Shaping a nanobody against ribosomal protein uS5

A glutamine projects from a helix of uS5, a protein of the bacterial small ribosomal subunit, offering an amide that can both donate and accept hydrogen bonds. Hydrophobic neighbours and a nearby strand make up much of the remaining site. Every structure and every change in binding described here is a computational prediction, unconfirmed by measurement.

The target sequence is: MQKERPEFDQYIADLARVTRVTKGGKQLSFRACVLIGDRKGRVGYGTQKGKDVQIAVEKAVSQARKQIIVVPIIHDTIPHRVESKFKAAKVMLKPAPKGSGIIAGSVVRTVLEFAGVPNASGKILGKSNNKIANIKATFAALQSFKPSAIRKMQAWTKQGKEKTDGKLNDEKKDKTTDTRVSELPGGDVAMENPKKLKSKKATKQSEQKNV

The starting nanobody is: QVQLVESGGGLVQAGGSLRLSCAASGNIYRIYAAGWYRQTPGSQRELVATIEGFSSNGAGNTNYVDSVKGRFTISGDNAKNTVYLQMSSLKPEDTAVYYCNLIATILDSGDMRSYWGQGTQVTVSS

A model of the two together, with the target as the first chain:
Amino acid sequence: MQKERPEFDQYIADLARVTRVTKGGKQLSFRACVLIGDRKGRVGYGTQKGKDVQIAVEKAVSQARKQIIVVPIIHDTIPHRVESKFKAAKVMLKPAPKGSGIIAGSVVRTVLEFAGVPNASGKILGKSNNKIANIKATFAALQSFKPSAIRKMQAWTKQGKEKTDGKLNDEKKDKTTDTRVSELPGGDVAMENPKKLKSKKATKQSEQKNV
Amino acid sequence: QVQLVESGGGLVQAGGSLRLSCAASGNIYRIYAAGWYRQTPGSQRELVATIEGFSSNGAGNTNYVDSVKGRFTISGDNAKNTVYLQMSSLKPEDTAVYYCNLIATILDSGDMRSYWGQGTQVTVSS
Repeated sequence: MQKERPEFDQYIADLARVTRVTKGGKQLSFRACVLIGDRKGRVGYGTQKGKDVQIAVEKAVSQARKQIIVVPIIHDTIPHRVESKFKAAKVMLKPAPKGSGIIAGSVVRTVLEFAGVPNASGKILGKSNNKIANIKATFAALQSFKPSAIRKMQAWTKQGKEKTDGKLNDEKKDKTTDTRVSELPGGDVAMENPKKLKSKKATKQSEQKNV
Repeated sequence: QVQLVESGGGLVQAGGSLRLSCAASGNIYRIYAAGWYRQTPGSQRELVATIEGFSSNGAGNTNYVDSVKGRFTISGDNAKNTVYLQMSSLKPEDTAVYYCNLIATILDSGDMRSYWGQGTQVTVSS
């Protein structure tokens, strides 16, 4: 391998010690399932075995890089609601409003986070607790968006690039700036003066650009 | 965010010793497993040593590539979130950039993640 920094974050969804019986006796190995993502729409997973944990993980990452999908992101979320199954695992994903973040548990959250989806809701509907099966169901759902939705995302992306002006594509309530709009989950300090926004309580904020 | 800081590399004469360290900073709860790799220009990265299941006392299940058995020792200290590679009886063919990989759980979610260091150069002169 060349000396390069990894461009993907890596999450080990499963790591199990396995024993294989051969003519020469027992062979101990590890099985690893690894999820990778660049937080820029690309995400993949792989499952491989190796003599050591490191080898199993490295092989799984290599497989995952060959199986990257690109998640369509439009208006800071996924295009529409999707559901998919894999064995007993069933996963539903749907768009969520700007600012909501990822509302999902377990591996579904990790997949969406690694794909860089800013806002989405996900739910495990099946009875499976198998992380690998739930990852496979999530990937199947992420690959089931309607072609028309993908074309709309492509058109929106082209128009957004033309209009991009360097501002983060995340404008906020804080535009704003922060404030004490209703409680933010996760809340960070906003900015310089609570802007205005909160000045609504003081009524002299007939300034709207408070904003 | 988790960052790995590798140190301890440098230039050493054949027969000498070096101790590499790989310290994790940030949101780490515990290192589950670790490995040291090395790479020379134009070659693929080679696994050198692995350890899993270690505690703050540094003992764990270890494995080594044949060319370093008896000369290199991997150990870890979960209290310091650090993994070490003690290299002795160094040979010119040990010259490479050495990378650590940590497989660790993070504090926020308990998720297991894999992290790579930036690499540290080891040069063994004859």

Residues are numbered sequentially along each chain. At the outset, binder Tyr37, Thr50 and Asn101 surround that glutamine, target Gln54, while the binder's CDR3 loop runs along target Gln10, Tyr11 and Ile12. Each candidate is made from the running best, initially the starting nanobody, and compared with it.

The first candidate combines G35A in CDR1 with S114N in CDR3 and ranks far lower. Binder Gly35 originally grazes target Gln54, and Ser114 hydrogen-bonds to target Gln10. The candidate has no reliable placement, so its new contacts are unknown.

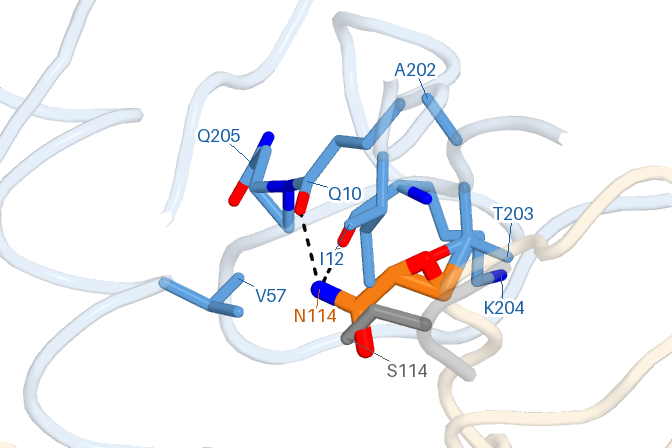
S114N is shown near target Gln10, Ile12 and Val57, with the old side chain gray, the new one orange and target residues blue. These views use one predicted model apiece and draw its polar contacts as dashes; some don't hold up in repeat predictions, and the text doesn't count them.

Pairing G35Y with I103L in CDR3 is expected to give a much weaker binder. A large ring replaces the glycine beside target Gln54, and leucine moves the branch point of a side chain resting against target Ile12 and Val57. Either could spoil the fit, but no dependable complex emerges.

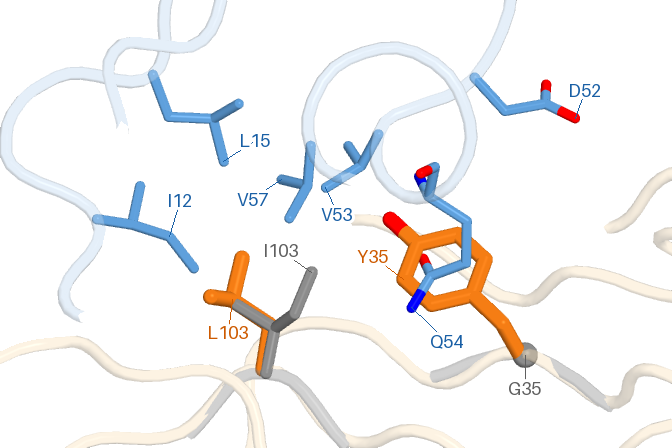
G35Y and I103L are overlaid on the earlier pose near target Ile12, Gln54 and Val57.

Y32I in CDR1 and D111F in CDR3 are predicted to diminish binding sharply. In the running best, Tyr32 lies against target Leu15 and Asp111 against target Tyr11. Both replacements are more hydrophobic, yet the binding arrangement becomes uncertain.

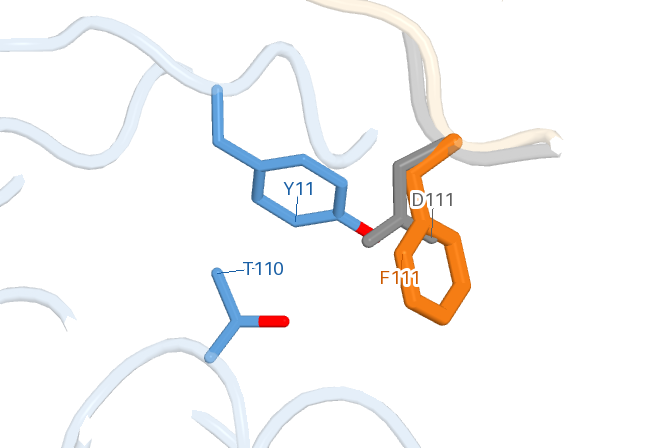
D111F is overlaid on the earlier pose beside target Tyr11 and Thr110.

With N101R and S114N, both in CDR3, the nanobody ranks far lower. The original side chains hydrogen-bond to target Gln54 and Gln10, respectively. A long arginine may be unable to reproduce asparagine's short-range bond, though there is no trustworthy structure to check.

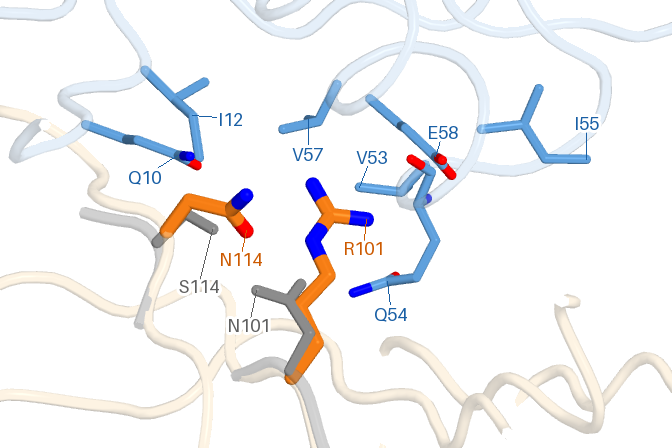
N101R and S114N are overlaid on the earlier pose near target Gln10 and Gln54.

A candidate carrying G35M and the CDR2 replacement T50A is expected to be a much weaker binder. Binder Thr50 hydrogen-bonds to target Asp52 and touches target Gln54. Alanine lacks its hydroxyl, and methionine adds bulk nearby, but their effects cannot be separated and the pose is unresolved.

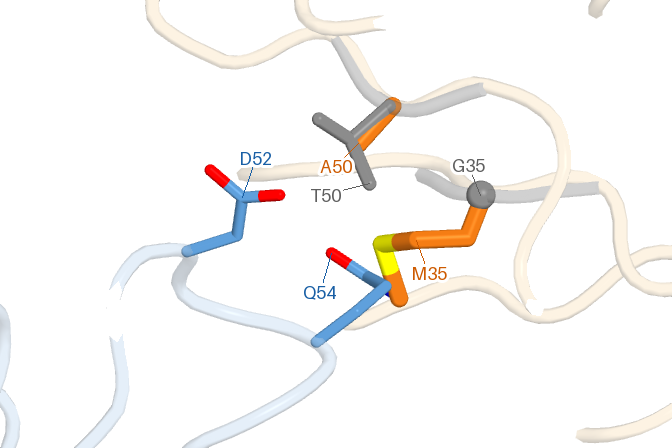
G35M and T50A are overlaid on the earlier pose beside target Asp52 and Gln54.

The adjacent CDR3 replacements R113Y and S114R are predicted to boost binding greatly. Binder Arg113 touches target Tyr11 but sits near the like-charged target Arg39. Tyrosine removes that charge and contacts both Tyr11 and Phe114 of the target, plausibly a better match for this aromatic patch.

Binder Arg114 retains serine's contacts with target Gln10 and adds a backbone-to-backbone hydrogen bond there. It also reaches the target helix, hydrogen-bonding to Gln54, touching Val57 and forming a salt bridge with Glu58. The pose shifts, bringing binder Glu52 against target Val53 and taking binder Ile103 off target Ile12. Both replacements enter the running best.

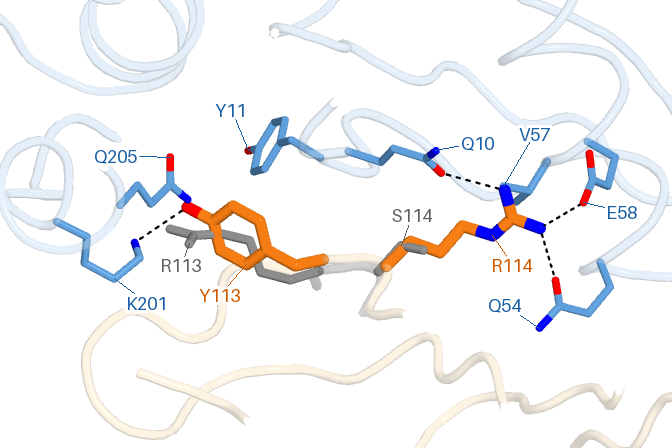
R113Y and S114R appear near target Gln10, Tyr11 and Glu58, with the old binder overlaid on the new pose.

Next, Y32S with M112R in CDR3 ranks far lower. Binder Tyr32 now covers target Leu15 and Val53, while Met112 meets target Ile12 through packing and a backbone hydrogen bond. Polar replacements may suit these hydrophobic partners poorly, although the candidate cannot be placed with confidence.

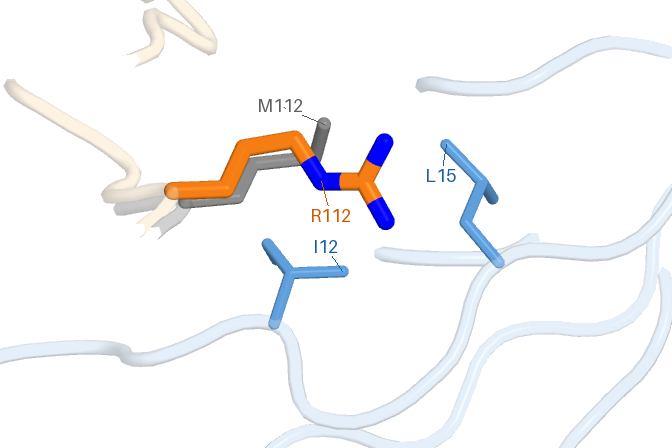
M112R is overlaid on the earlier pose beside target Ile12 and Leu15.

G35S together with N101A is expected to make a weaker binder. Serine, like glycine, only brushes target Gln54, while alanine loses the hydrogen bond that Asn101 makes to it. Binder Arg114 also loses its bond to that glutamine, suggesting a cost to leaving the amide with fewer partners.

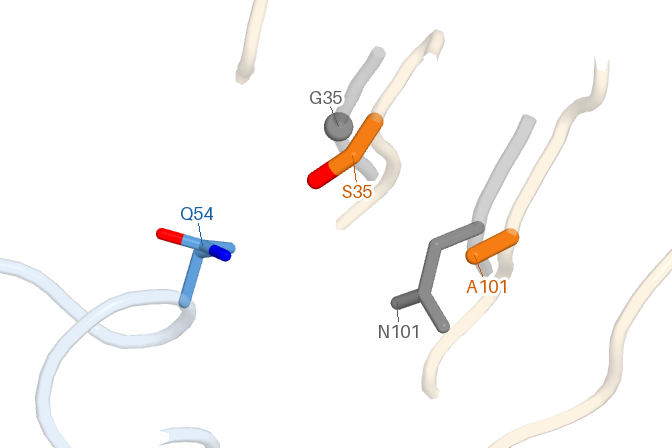
G35S and N101A are shown with target Gln54.

The CDR3 pair I103L and I106N is predicted to diminish binding severely. Binder Ile103 rests on target Val57, whereas Ile106 has no lasting target contact. No clear pose results. Leucine at binder position 103 has now appeared in two large declines, which suggests that shape matters there.

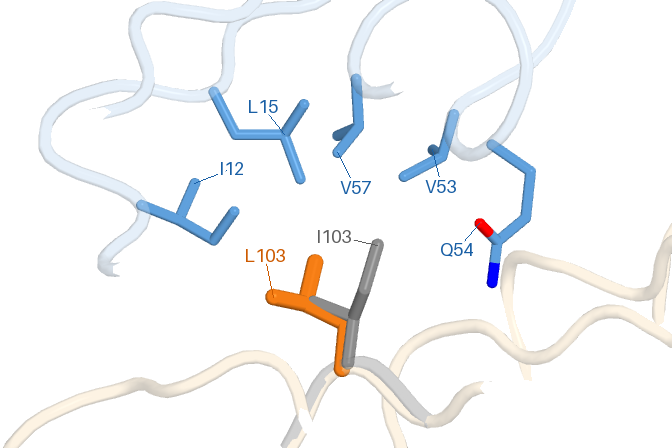
I103L is overlaid on the earlier pose near target Ile12 and Val57.

The candidate with Y32F and Y113D ranks far lower. The first replacement removes a hydroxyl from the ring beside target Leu15 and Val53. The second exchanges the ring against target Tyr11 and Phe114 for a small carboxylate. That is the larger chemical change, but without a reliable complex the cause remains open.

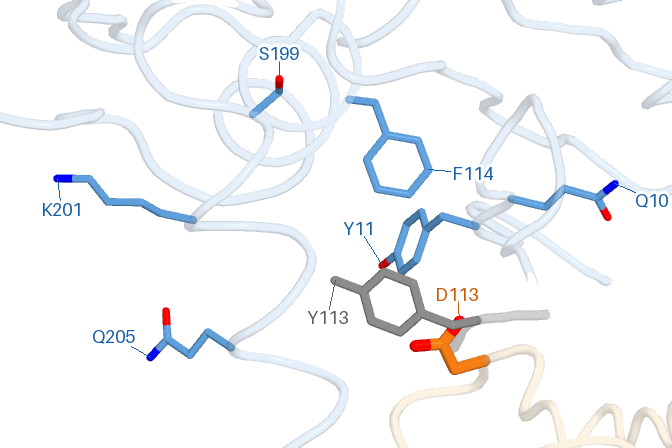
Y113D is shown near target Tyr11 and Phe114.

Combining E52R in CDR2 with Y113R is expected to yield a weaker binder. In a shifted pose, binder Arg52 keeps glutamate's contact with target Phe30, loses those with target Val53 and lies near target Arg17. Binder Arg113 loses target Tyr11 and approaches target Arg39. Repulsion may contribute at both places.

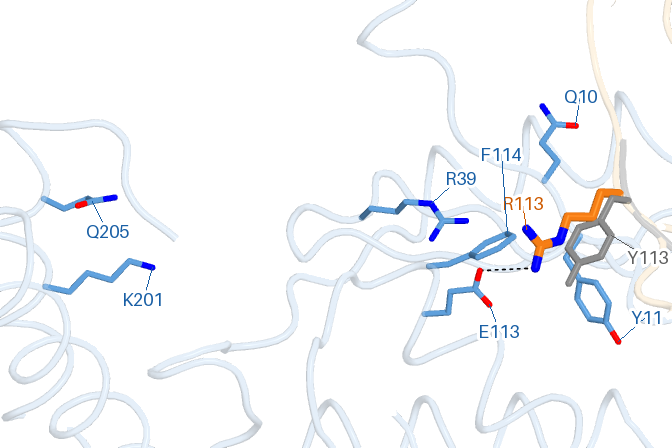
Y113R is shown among target Tyr11, Arg39 and Phe114.

I103V and D111Y together rank far lower. Valine shortens the side chain that meets target Val57, and tyrosine enlarges the one against target Tyr11. The resulting structure is too uncertain to show whether a gap or crowding is involved.

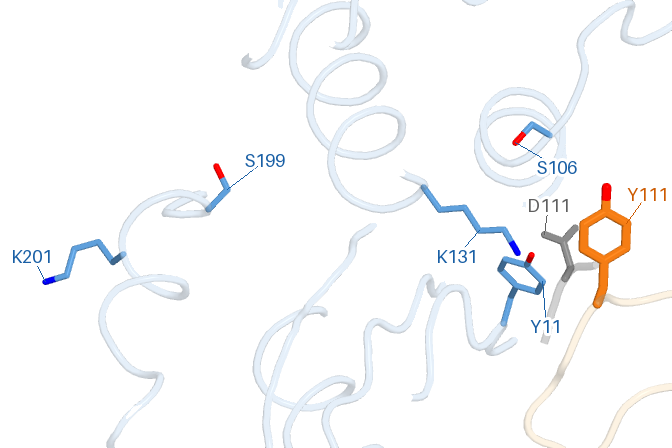
D111Y is shown near target Tyr11, Ser106 and Lys131.

Y29R in CDR1, accompanied by R114A, is predicted to boost binding. Binder position 29 makes no persistent contact before or after. As the pose shifts, Ala114 gives up arginine's side-chain bonds, including the salt bridge, but keeps the backbone bond and packing with target Gln10. The contacts do not explain the gain, though they suggest the salt bridge is dispensable. This candidate becomes the running best.

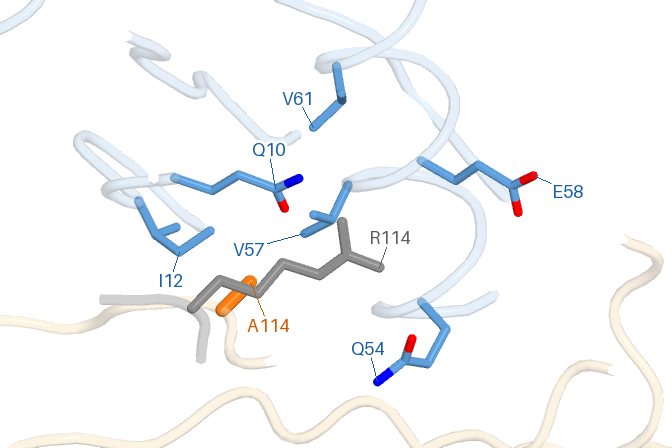
R114A is shown with target Gln10, Gln54 and Glu58.

With I103E and A114V, the nanobody is expected to be a much weaker binder. Glutamate brings a charge to the hydrophobic contact with target Val57, and valine adds branching beside the backbone bond to target Gln10. Both are plausible liabilities, but no convincing pose is available.

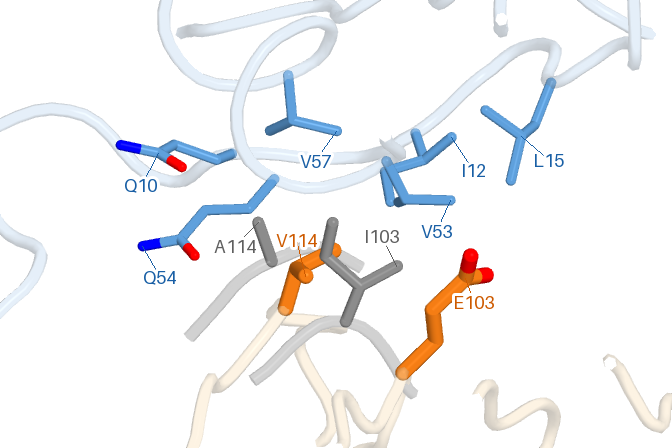
I103E and A114V are shown near target Gln10, Ile12 and Val57.

G58H in CDR2 and L107R in CDR3 produce a candidate that ranks higher. Neither position touches the target consistently with its old or new residue, so direct contacts offer no explanation. Both replacements are carried into the running best.

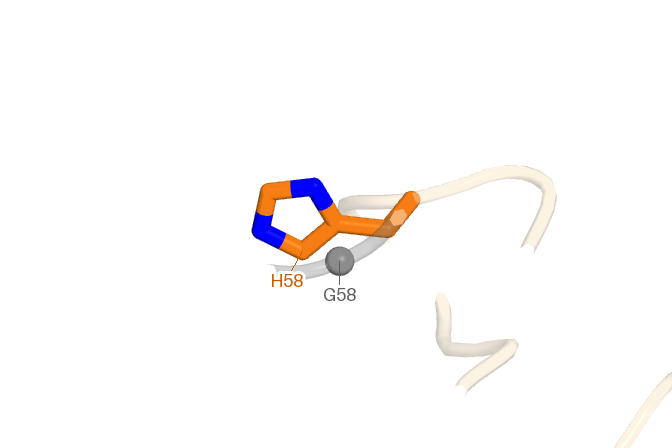
G58H is shown with no target residue close enough to draw.

I103Y with Y113R is predicted to diminish binding greatly. Where isoleucine touches only target Val57, tyrosine also reaches target Ile12, Val53 and Gln54. However, the pose shifts, binder Tyr37 loses its hydrogen bond to target Gln54, and Arg113 retains none of tyrosine's aromatic contacts. Wider contact at one position can accompany a poorer fit overall.

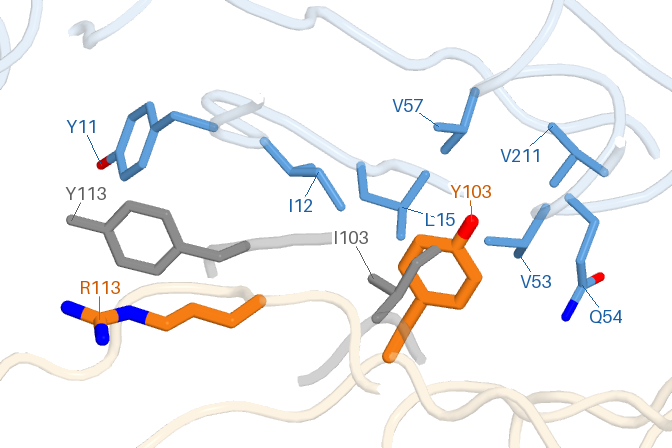
I103Y and Y113R are shown near target Tyr11, Ile12, Gln54 and Val57.

The candidate bearing Y113R and A114S ranks far lower. With these starting residues restored, the pose shifts and serine adds a hydrogen bond to target Gln10, while arginine keeps target Tyr11 but loses target Phe114. Arginine at binder position 113 never engages both rings in these models, which may explain the preference for tyrosine.

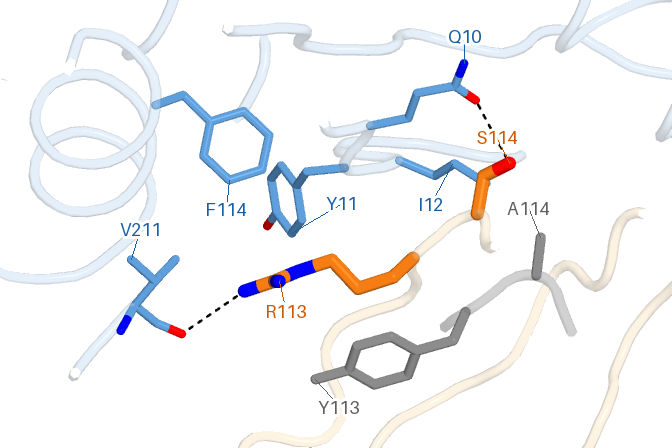
Y113R and A114S are shown with target Gln10, Tyr11 and Phe114.

The best design overall carries Y29R, G58H, L107R, R113Y and S114A. It ranks far higher than the starting nanobody, and its interface is predicted with confidence.

Its sequence is: QVQLVESGGGLVQAGGSLRLSCAASGNIRRIYAAGWYRQTPGSQRELVATIEGFSSNHAGNTNYVDSVKGRFTISGDNAKNTVYLQMSSLKPEDTAVYYCNLIATIRDSGDMYAYWGQGTQVTVSS

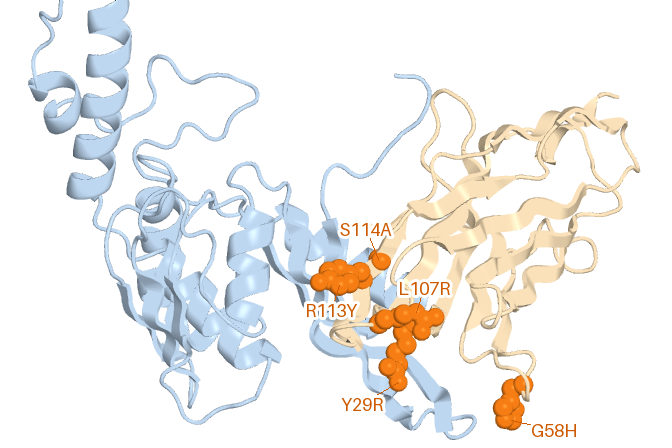
The final complex shows the target in pale blue and the binder in pale orange, with side chains that differ from the start as orange spheres.

Along the target strand, the predictions favor a CDR3 whose backbone bonds to target Ile12 through Met112 and to target Gln10 through position 114, with tyrosine between them spanning target Tyr11 and Phe114. Alanine suffices at binder position 114 and arginine is accommodated, whereas asparagine and valine occur only in much lower-ranked candidates.

Around target Gln54, they favor retaining the neutral polar binder residues Tyr37, Thr50 and Asn101, with glycine at 35. Packing surrounds this polar centre: binder Tyr32 meets target Leu15 and Val53, binder Leu47 meets target Ile55, binder Glu52 meets target Phe30, and binder Ile103 meets target Val57. Binder Arg29, His58 and Arg107 accompany predicted gains without an evident interface role.

Because the replacements come in pairs, these individual preferences remain inferences. Within that limit, the predictions favor leaving binder Tyr32, Gly35, Ile103 and Asp111 unchanged, preserving the hydrogen bonds to target Gln54, and keeping positive side chains away from target Arg17 and Arg39.